# Side-chain replacements in a minibinder for a Dabb family protein

The starting design is a 68-residue minibinder that the model cannot place with confidence on its target, a Dabb family protein from a Chloroflexia bacterium. All structures, and all judgements of whether binding rises or falls, are computed rather than measured.

Target sequence: MVIHTVFFRYRSTATPDQIDEVQSAIAGLVERVPGVGRFQAGGNVSPEAGSHGHGYDWGFVMTFPDLAARDAYIAHPDYSAAAALVEPVVEAAMVFDIGA

Starting binder sequence: SIETYTISELVELAEETGDPALATIAAVAQFAAEEFGFSENATVTIERDEDGEVVHARLRPSDDDDDQ

Co-folded model of the target and the binder:
Amino acid sequence: MVIHTVFFRYRSTATPDQIDEVQSAIAGLVERVPGVGRFQAGGNVSPEAGSHGHGYDWGFVMTFPDLAARDAYIAHPDYSAAAALVEPVVEAAMVFDIGA
Amino acid sequence: SIETYTISELVELAEETGDPALATIAAVAQFAAEEFGFSENATVTIERDEDGEVVHARLRPSDDDDDQ
């Protein structure tokens, strides 16, 4: 099993409507792309967030049965469409894959 | 660029640099290692883009955890 974890830091120019669109697009991938097991997302509630520099604002977790399924998700056209919405809104994205 | 650290090395590096990306990766790696029973020799591979920003990390058990 792969635990696919992604963290976003939004651009200072990102509007609430743009952020909502990005988050909705990510959540929509769960319903449209086969192979996604579990999904959970939320804002960074850590008190340490932003204390010495830029942290991350929002993150999500998806589970996949293996790396091949995770790679197929990244290759899916709907993923590419969501990534295009992410690009102008998100300043930095970090992907953390956990093999379990 | 691609660099690999043990979890202990990554914790120390995050503290020395104050880099919030490394701190986040180290915290998640420590939690996952405890949850899945990886040893302290488990490693994290860090991938950075051409601007030096961390874009991907991967936690793996150590090579000594193989099935032999």
């Amino acid at each position: 099993m792969v635990i696919h974890t992604v963290f976003f830091r939004y651009r200072s120019t990102a509007t609430p409507d743009q952020i909502d669109e990005v988050q909705s697009a990510i959540a929509g991938l769960v319903e449209r792309v086969p192979g996604v097991g579990r999904f959970q997302a939320g804002g960074n509630v850590s008190p340490e967030a932003g204390s010495h520099g830029h942290g991350y604002d929002w993150g999500f977790v998806m589970t996949f049965p293996d790396l091949a399924a995770r790679d197929a998700y990244i290759a899916h056209p709907d993923y590419s469409a969501a990534a295009a919405l992410v690009e102008p809104v998100v300043e930095a994205a970090m992907v953390f894959d956990i093999g379990a | 660029s691609i660099e690999t650290y043990t979890i202990s090395e990554l914790v120390e590096l995050a503290e020395e640099t104050g880099d919030p990306a490394l701190a986040t990766i180290a915290a998640v790696a420590q939690f996952a290692a405890e949850e899945f029973g990886f040893s302290e020799n488990a490693t994290v591979t860090i991938e950075r883009d051409e601007d030096g920003e961390v874009v991907h990390a991967r936690l793996r058990p150590s090579d000594d955890d193989d099935d032999q």

Each variant is built on the best design so far and compared with it.

## F38M + L59Y

With F38M + L59Y, the binder's predicted hold on the target is looser. Binder Phe38, in a loop, loses its ring, while Leu59, in the third strand, gains one. Neither design docks reliably, so contacts cannot explain the difference. The starting design stays.

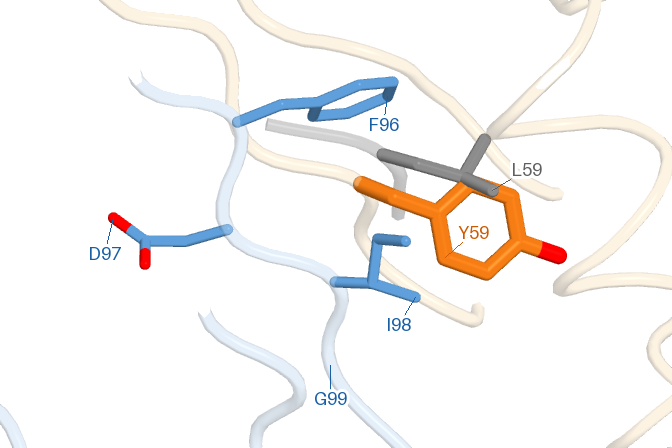
L59Y beside target Phe96, Asp97, Ile98 and Gly99, with the old side chain gray, the new one orange and target residues blue. Throughout, dashed lines are the polar contacts of just the one model drawn; only those that persist from model to model count as bonds in the text.

## I25K + A57G

Against the starting design, I25K + A57G is computed to bind worse. The pair puts a charge in the binder's second helix and a flexible glycine in its third strand. The placement remains uncertain, leaving no interface to interpret, and neither replacement is kept.

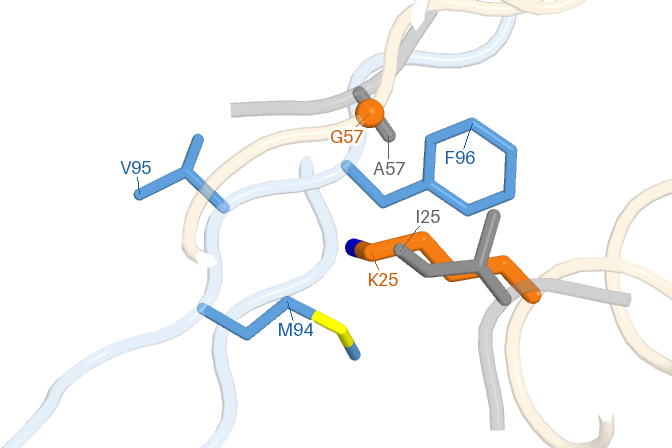
I25K and A57G with target Met94, Val95 and Phe96.

## I25L + H56Y

Introduced into this binder, I25L + H56Y is a large improvement in predicted binding. A defined complex now appears. Binder Leu25, in the second helix, rests against target Met94 and Phe96. Binder Tyr56, in the third strand, lies against target Val95 and Asp97 and hydrogen-bonds to the latter.

Leucine branches farther from the backbone than isoleucine, which may suit both the helix and this nonpolar patch, while tyrosine offers a broad ring with a polar tip. Their shares of the gain are unknown. Both are carried forward.

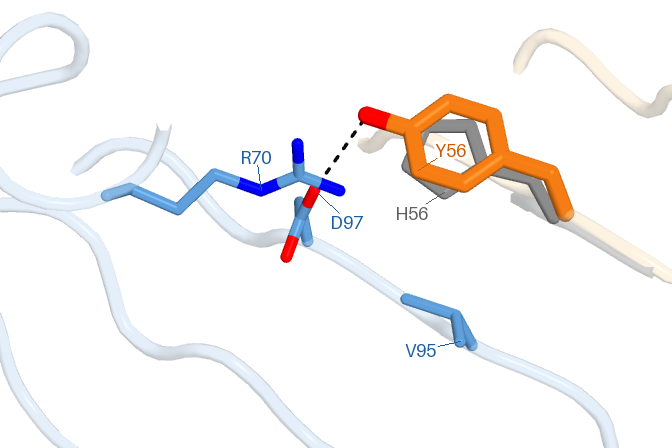
H56Y with target Arg70, Val95 and Asp97.

## L25V + E53M

L25V + E53M greatly loosens the modelled hold. Binder Leu25 had reached target Met94 and Phe96, and Glu53, in a binder loop, had grazed target Arg9. The variant has no dependable placement. Valine may be too short for the patch, and methionine gives up a charge complementary to the arginine. Both are discarded.

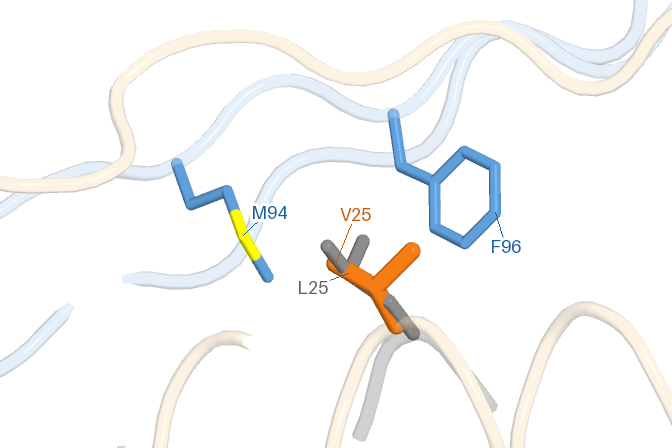
L25V next to target Met94 and Phe96.

## L25G + A57R

Relative to the best design so far, L25G + A57R is predicted to be far worse. Binder Ala57 had touched target Phe96 while its backbone hydrogen-bonded to those of Val95 and Asp97, as in a shared β-sheet. The docking is now unresolved. Arginine probably crowds this junction, and glycine removes the Leu25 side chain altogether. The pair is dropped.

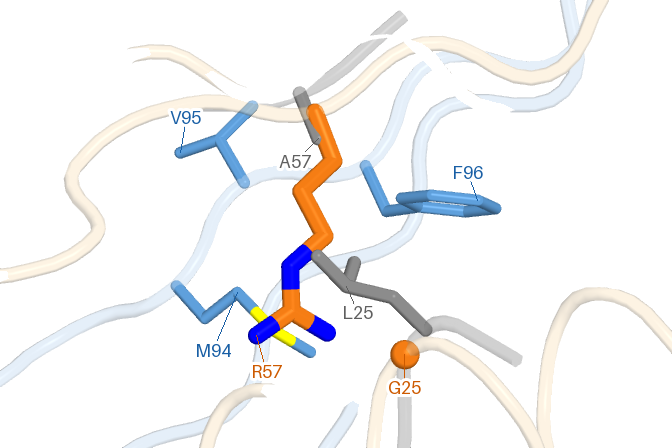
L25G and A57R near target Met94, Val95 and Phe96.

## T24E + F38L

T24E + F38L is a major setback for computed binding. Binder Thr24, in the second helix, had met target Phe7, Tyr56 and Met94, and binder Phe38 had leaned on target Ile98. No reliable complex remains. A carboxylate may be costly among those largely nonpolar residues, and leucine may not replace the ring's coverage. Neither is retained.

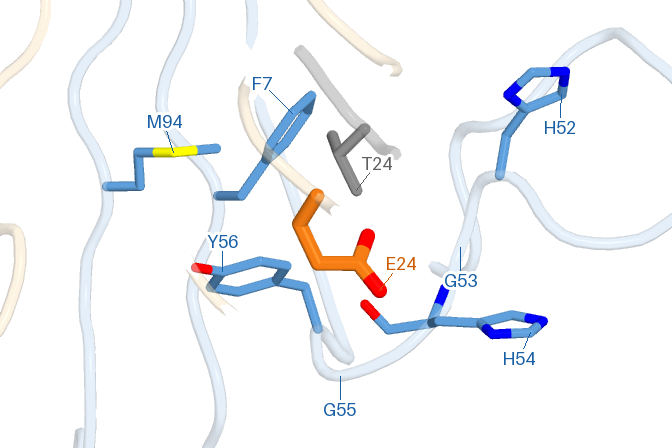
T24E with target Phe7, Met94 and the stretch from His52 to Tyr56.

## A21Y + V55Q

With A21Y + V55Q, the expected hold is much looser. Binder Ala21, in the second helix, had nestled against target Tyr56 and Met94, while binder Val55 paired its backbone with target Val95. The model can no longer settle the complex. Tyrosine may overfill the alanine's space, and glutamine favors a strand less than valine does. Both are set aside.

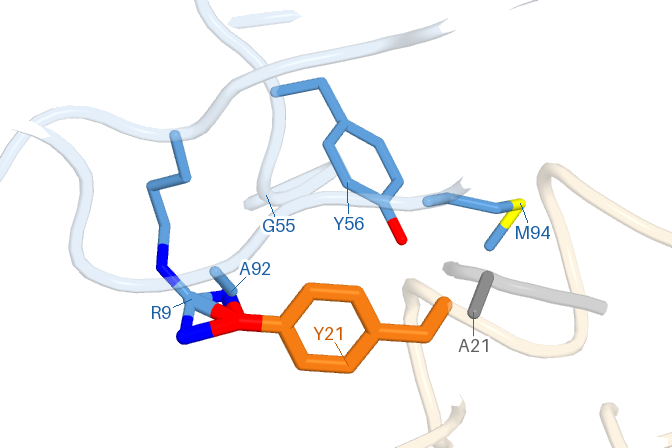
A21Y among target Arg9, Gly55, Tyr56, Ala92 and Met94.

## P20V + A57L

Compared with the best design so far, P20V + A57L is modelled as far worse. Binder Pro20, early in the second helix, had rested on target loop residues His54 and Gly55, and Ala57 had joined the strand pairing. The placement becomes uncertain. Proline's rigidity may matter, or leucine may be too bulky beside target Phe96. The variant is not kept.

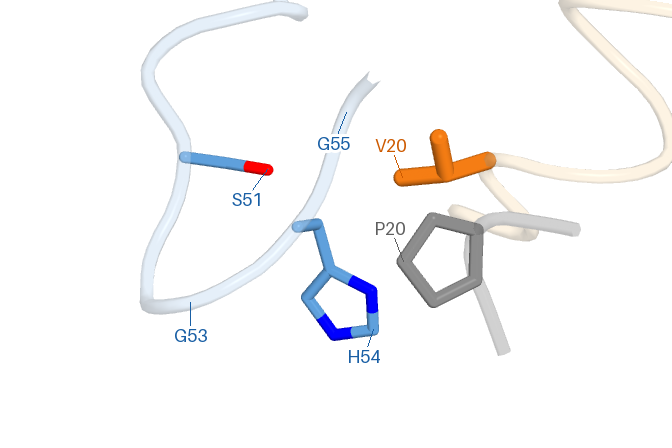
P20V beside target Ser51, Gly53, His54 and Gly55.

## A21V + L59Q

In this binder, A21V + L59Q is a severe setback for predicted binding. Binder Leu59 had covered target Phe96 and Ile98, with backbone hydrogen bonds to Asp97 and Gly99. The variant lacks a well-defined docking. Polar glutamine probably suits that patch poorly, and even valine may crowd target Tyr56 and Met94 at binder position 21. Both are rejected.

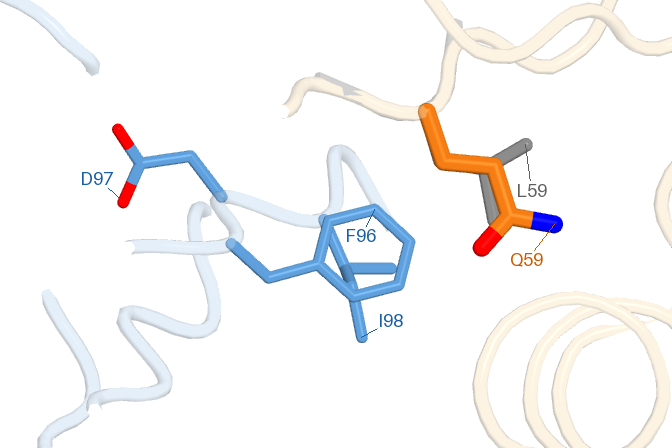
L59Q with target Phe96, Asp97 and Ile98.

## F31W + R58T

F31W + R58T tightens the predicted hold. In the binder's second helix, Phe31 had no persistent contact with the target, whereas the larger Trp31 reaches target Ile3. In the third strand, Arg58 had brushed target Leu67, Phe96 and Asp97, and Thr58 brushes only the last two.

The indole plausibly extends the nonpolar interface, and threonine may steady the strand, but the effects are not separated. Both enter the best design so far.

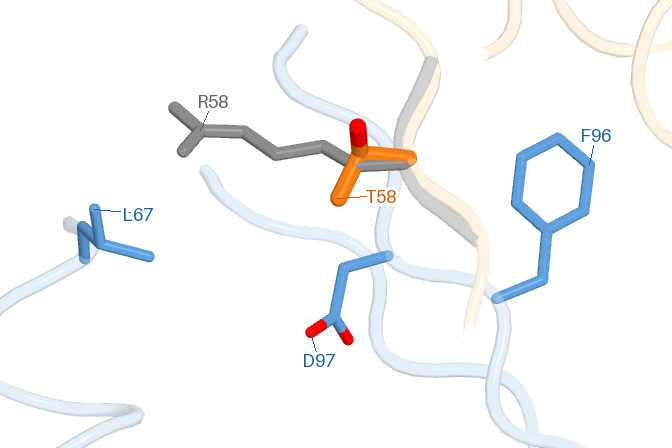
R58T near target Leu67, Phe96 and Asp97.

## F36M + E53W

Against this updated design, F36M + E53W is computed to be far worse. Binder Phe36, in the second helix, had contacted target Met1, Ile3 and Ala100, bridging the two ends of the target chain, and binder Glu53 had lightly met Arg9. The binding mode is now unclear. Losing either the flat ring or the negative charge could contribute. Neither replacement stays.

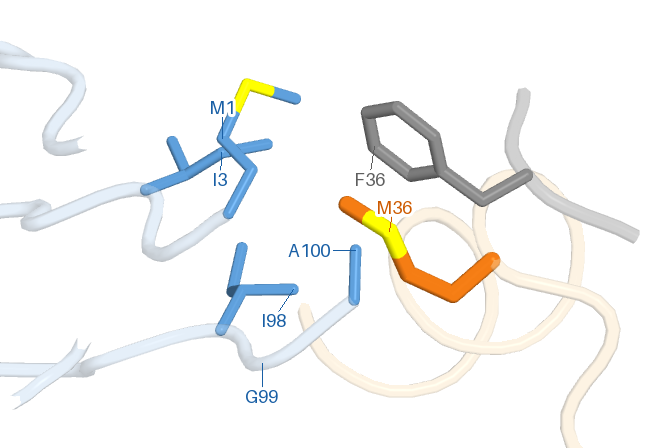
F36M with target Met1, Ile3, Ile98, Gly99 and Ala100.

## L25F + V28T

L25F + V28T is a large step back for modelled binding. Binder Leu25 and Val28, a helical turn apart, had both pressed on target Phe96, with Leu25 also meeting Met94. The variant cannot be positioned reliably. Phenylalanine may fit leucine's space poorly, while threonine brings a hydroxyl into a nonpolar contact. Both are dropped.

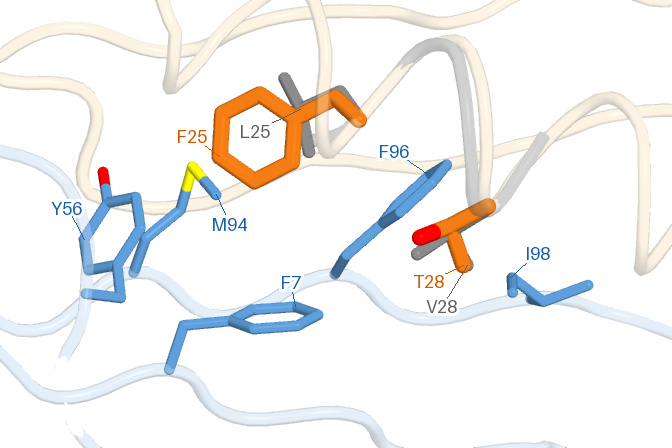
L25F and V28T, laid onto the earlier design's pose, with target Phe7, Tyr56, Met94, Phe96 and Ile98.

## T24I + D67L

With T24I + D67L, the computed hold is tighter. In the preceding design, binder Thr24 contacts target Phe7 and Met94; Ile24 keeps these and also meets target Tyr56. Binder Ala21 regains its contact with Met94. Binder position 67, in the third helix, makes no lasting target contact as either aspartate or leucine.

Replacing a hydroxyl with more hydrocarbon plausibly fills the aromatic patch better, although an indirect contribution from D67L cannot be excluded. Both are carried forward.

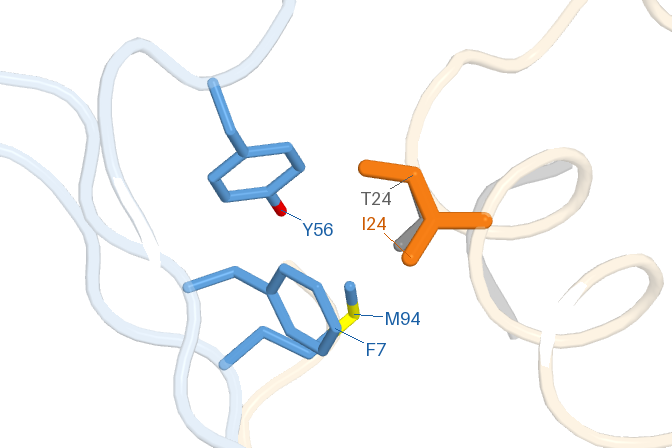
T24I against target Phe7, Tyr56 and Met94.

## E53W + A57S

Relative to the best design so far, E53W + A57S is predicted to bind far worse. Binder Glu53, which by now forms a salt bridge with target Arg9, gives way to a tryptophan lying against Arg9 and Ala92. Binder Ser57 preserves alanine's strand pairing and Phe96 contact, adding a hydrogen bond to the backbone of target Val95.

The new contacts may not repay the lost charge pair or the cost of burying a hydroxyl. The variant is discarded.

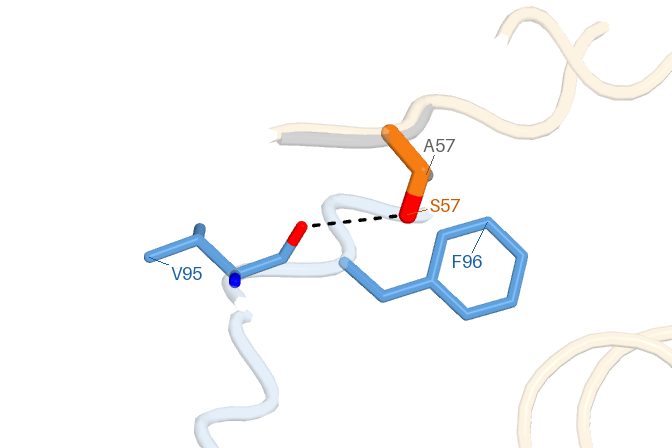
A57S beside target Val95 and Phe96.

## Y56N + L59E

Introduced here, Y56N + L59E is a major setback for expected binding. Binder Asn56 only skims target Val95, losing tyrosine's packing and its hydrogen bond to Asp97. Binder Glu59 retains leucine's backbone bonds and its contacts with target Phe96 and Ile98, but presents a charge to these nonpolar residues, probably at a cost in desolvation. Neither is kept.

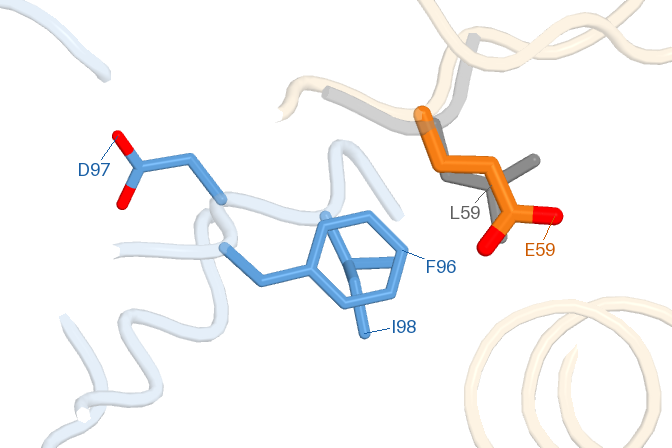
L59E with target Phe96, Asp97 and Ile98.

## F36M + Y56H

F36M + Y56H leaves the predicted hold much looser. Binder Met36 keeps target Ile3 and Ala100 but exchanges Met1 for Ile98, which binder Phe38 stops touching. Binder His56 still meets target Val95 and hydrogen-bonds to Asp97, but no longer packs against the aspartate. The surviving bond suggests that the larger rings matter for their shape and coverage. Both replacements are rejected.

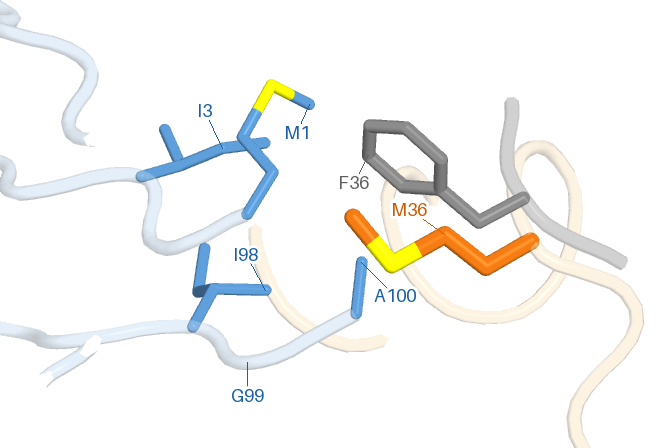
F36M among target Met1, Ile3, Ile98, Gly99 and Ala100.

## L25F + F38Y

Against the best design so far, L25F + F38Y is modelled as far worse. Binder Leu25 had contacted target Met94 and Phe96, and binder Phe38 had contacted Ile98; the variant has no trustworthy placement. Crowding at position 25 is again plausible, though tyrosine's hydroxyl may also be unwelcome near Ile98. The pair is set aside.

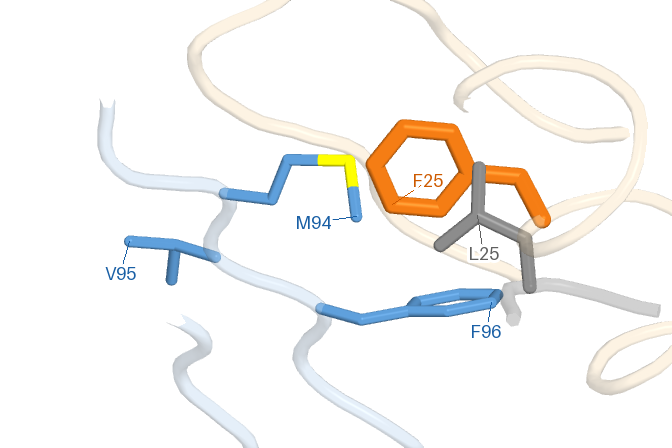
L25F beside target Met94, Val95 and Phe96.

## L25F + F36L

In this binder, L25F + F36L is a large setback for computed binding. The docking is again unresolved, as in every variant carrying binder Phe25. That points to a poor fit at target Met94 and Phe96 without isolating it, since Leu36 also removes the ring that spanned target Met1, Ile3 and Ala100. Neither is retained.

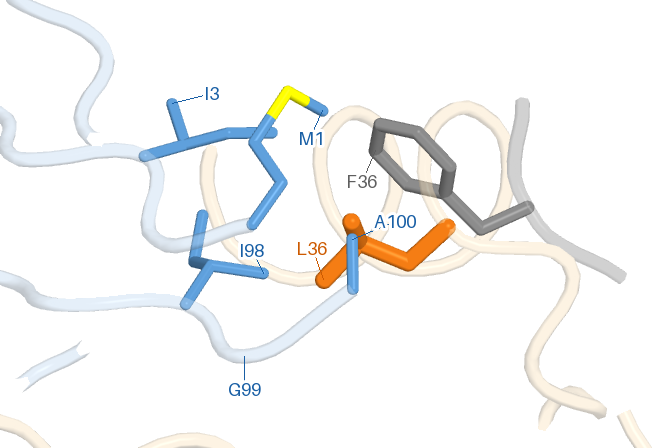
F36L, laid onto the earlier design's pose, with target Met1, Ile3, Ile98, Gly99 and Ala100.

## The resulting design

The best design overall carries T24I + I25L + F31W + H56Y + R58T + D67L. It is predicted to bind far better than the start, with a confidently modelled interface.

Final binder sequence: SIETYTISELVELAEETGDPALAILAAVAQWAAEEFGFSENATVTIERDEDGEVVYATLRPSDDDDLQ

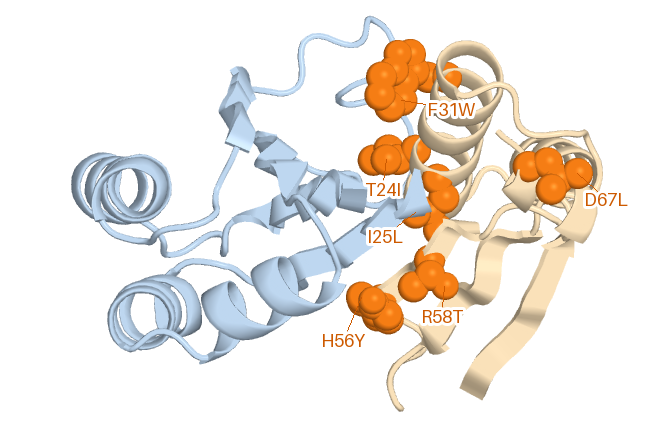
The whole final complex, with the target pale blue, the binder pale orange and side chains that differ from the start as orange spheres.

## What the target favors

The predictions favor a binder that pairs a strand with the target's C-terminal strand and covers the adjoining nonpolar surface with a helix. Because replacements came in pairs, preferences at single positions are inferences.

In the binder's strand, Val55, Ala57 and Leu59 make the backbone bonds along target Val95, Asp97 and Gly99. Position 57 appears to need a small nonpolar side chain, and position 59 a larger aliphatic one for target Phe96 and Ile98. Tyrosine at 56 supplies both packing and a hydrogen bond to target Asp97, while Glu53 in the preceding loop complements target Arg9.

In the binder's helix, compact Pro20 and Ala21 suit the target loop from His54 to Tyr56. Ile24 and Leu25 cover target Phe7, Tyr56, Met94 and Phe96, with binder Val28, Ala29, Val44 and Val54 adding to that core. Binder Trp31, Ala32, Phe36 and Phe38 extend the coverage over target Met1, Ile3, Ile98 and Ala100.

The predictions disfavor charged or polar side chains at binder positions 24, 28 and 59, extra bulk at 21 and 57, and departures from leucine at 25. They also argue against giving up the aromatic residues at 36, 38 and 56 or the negative charge at 53.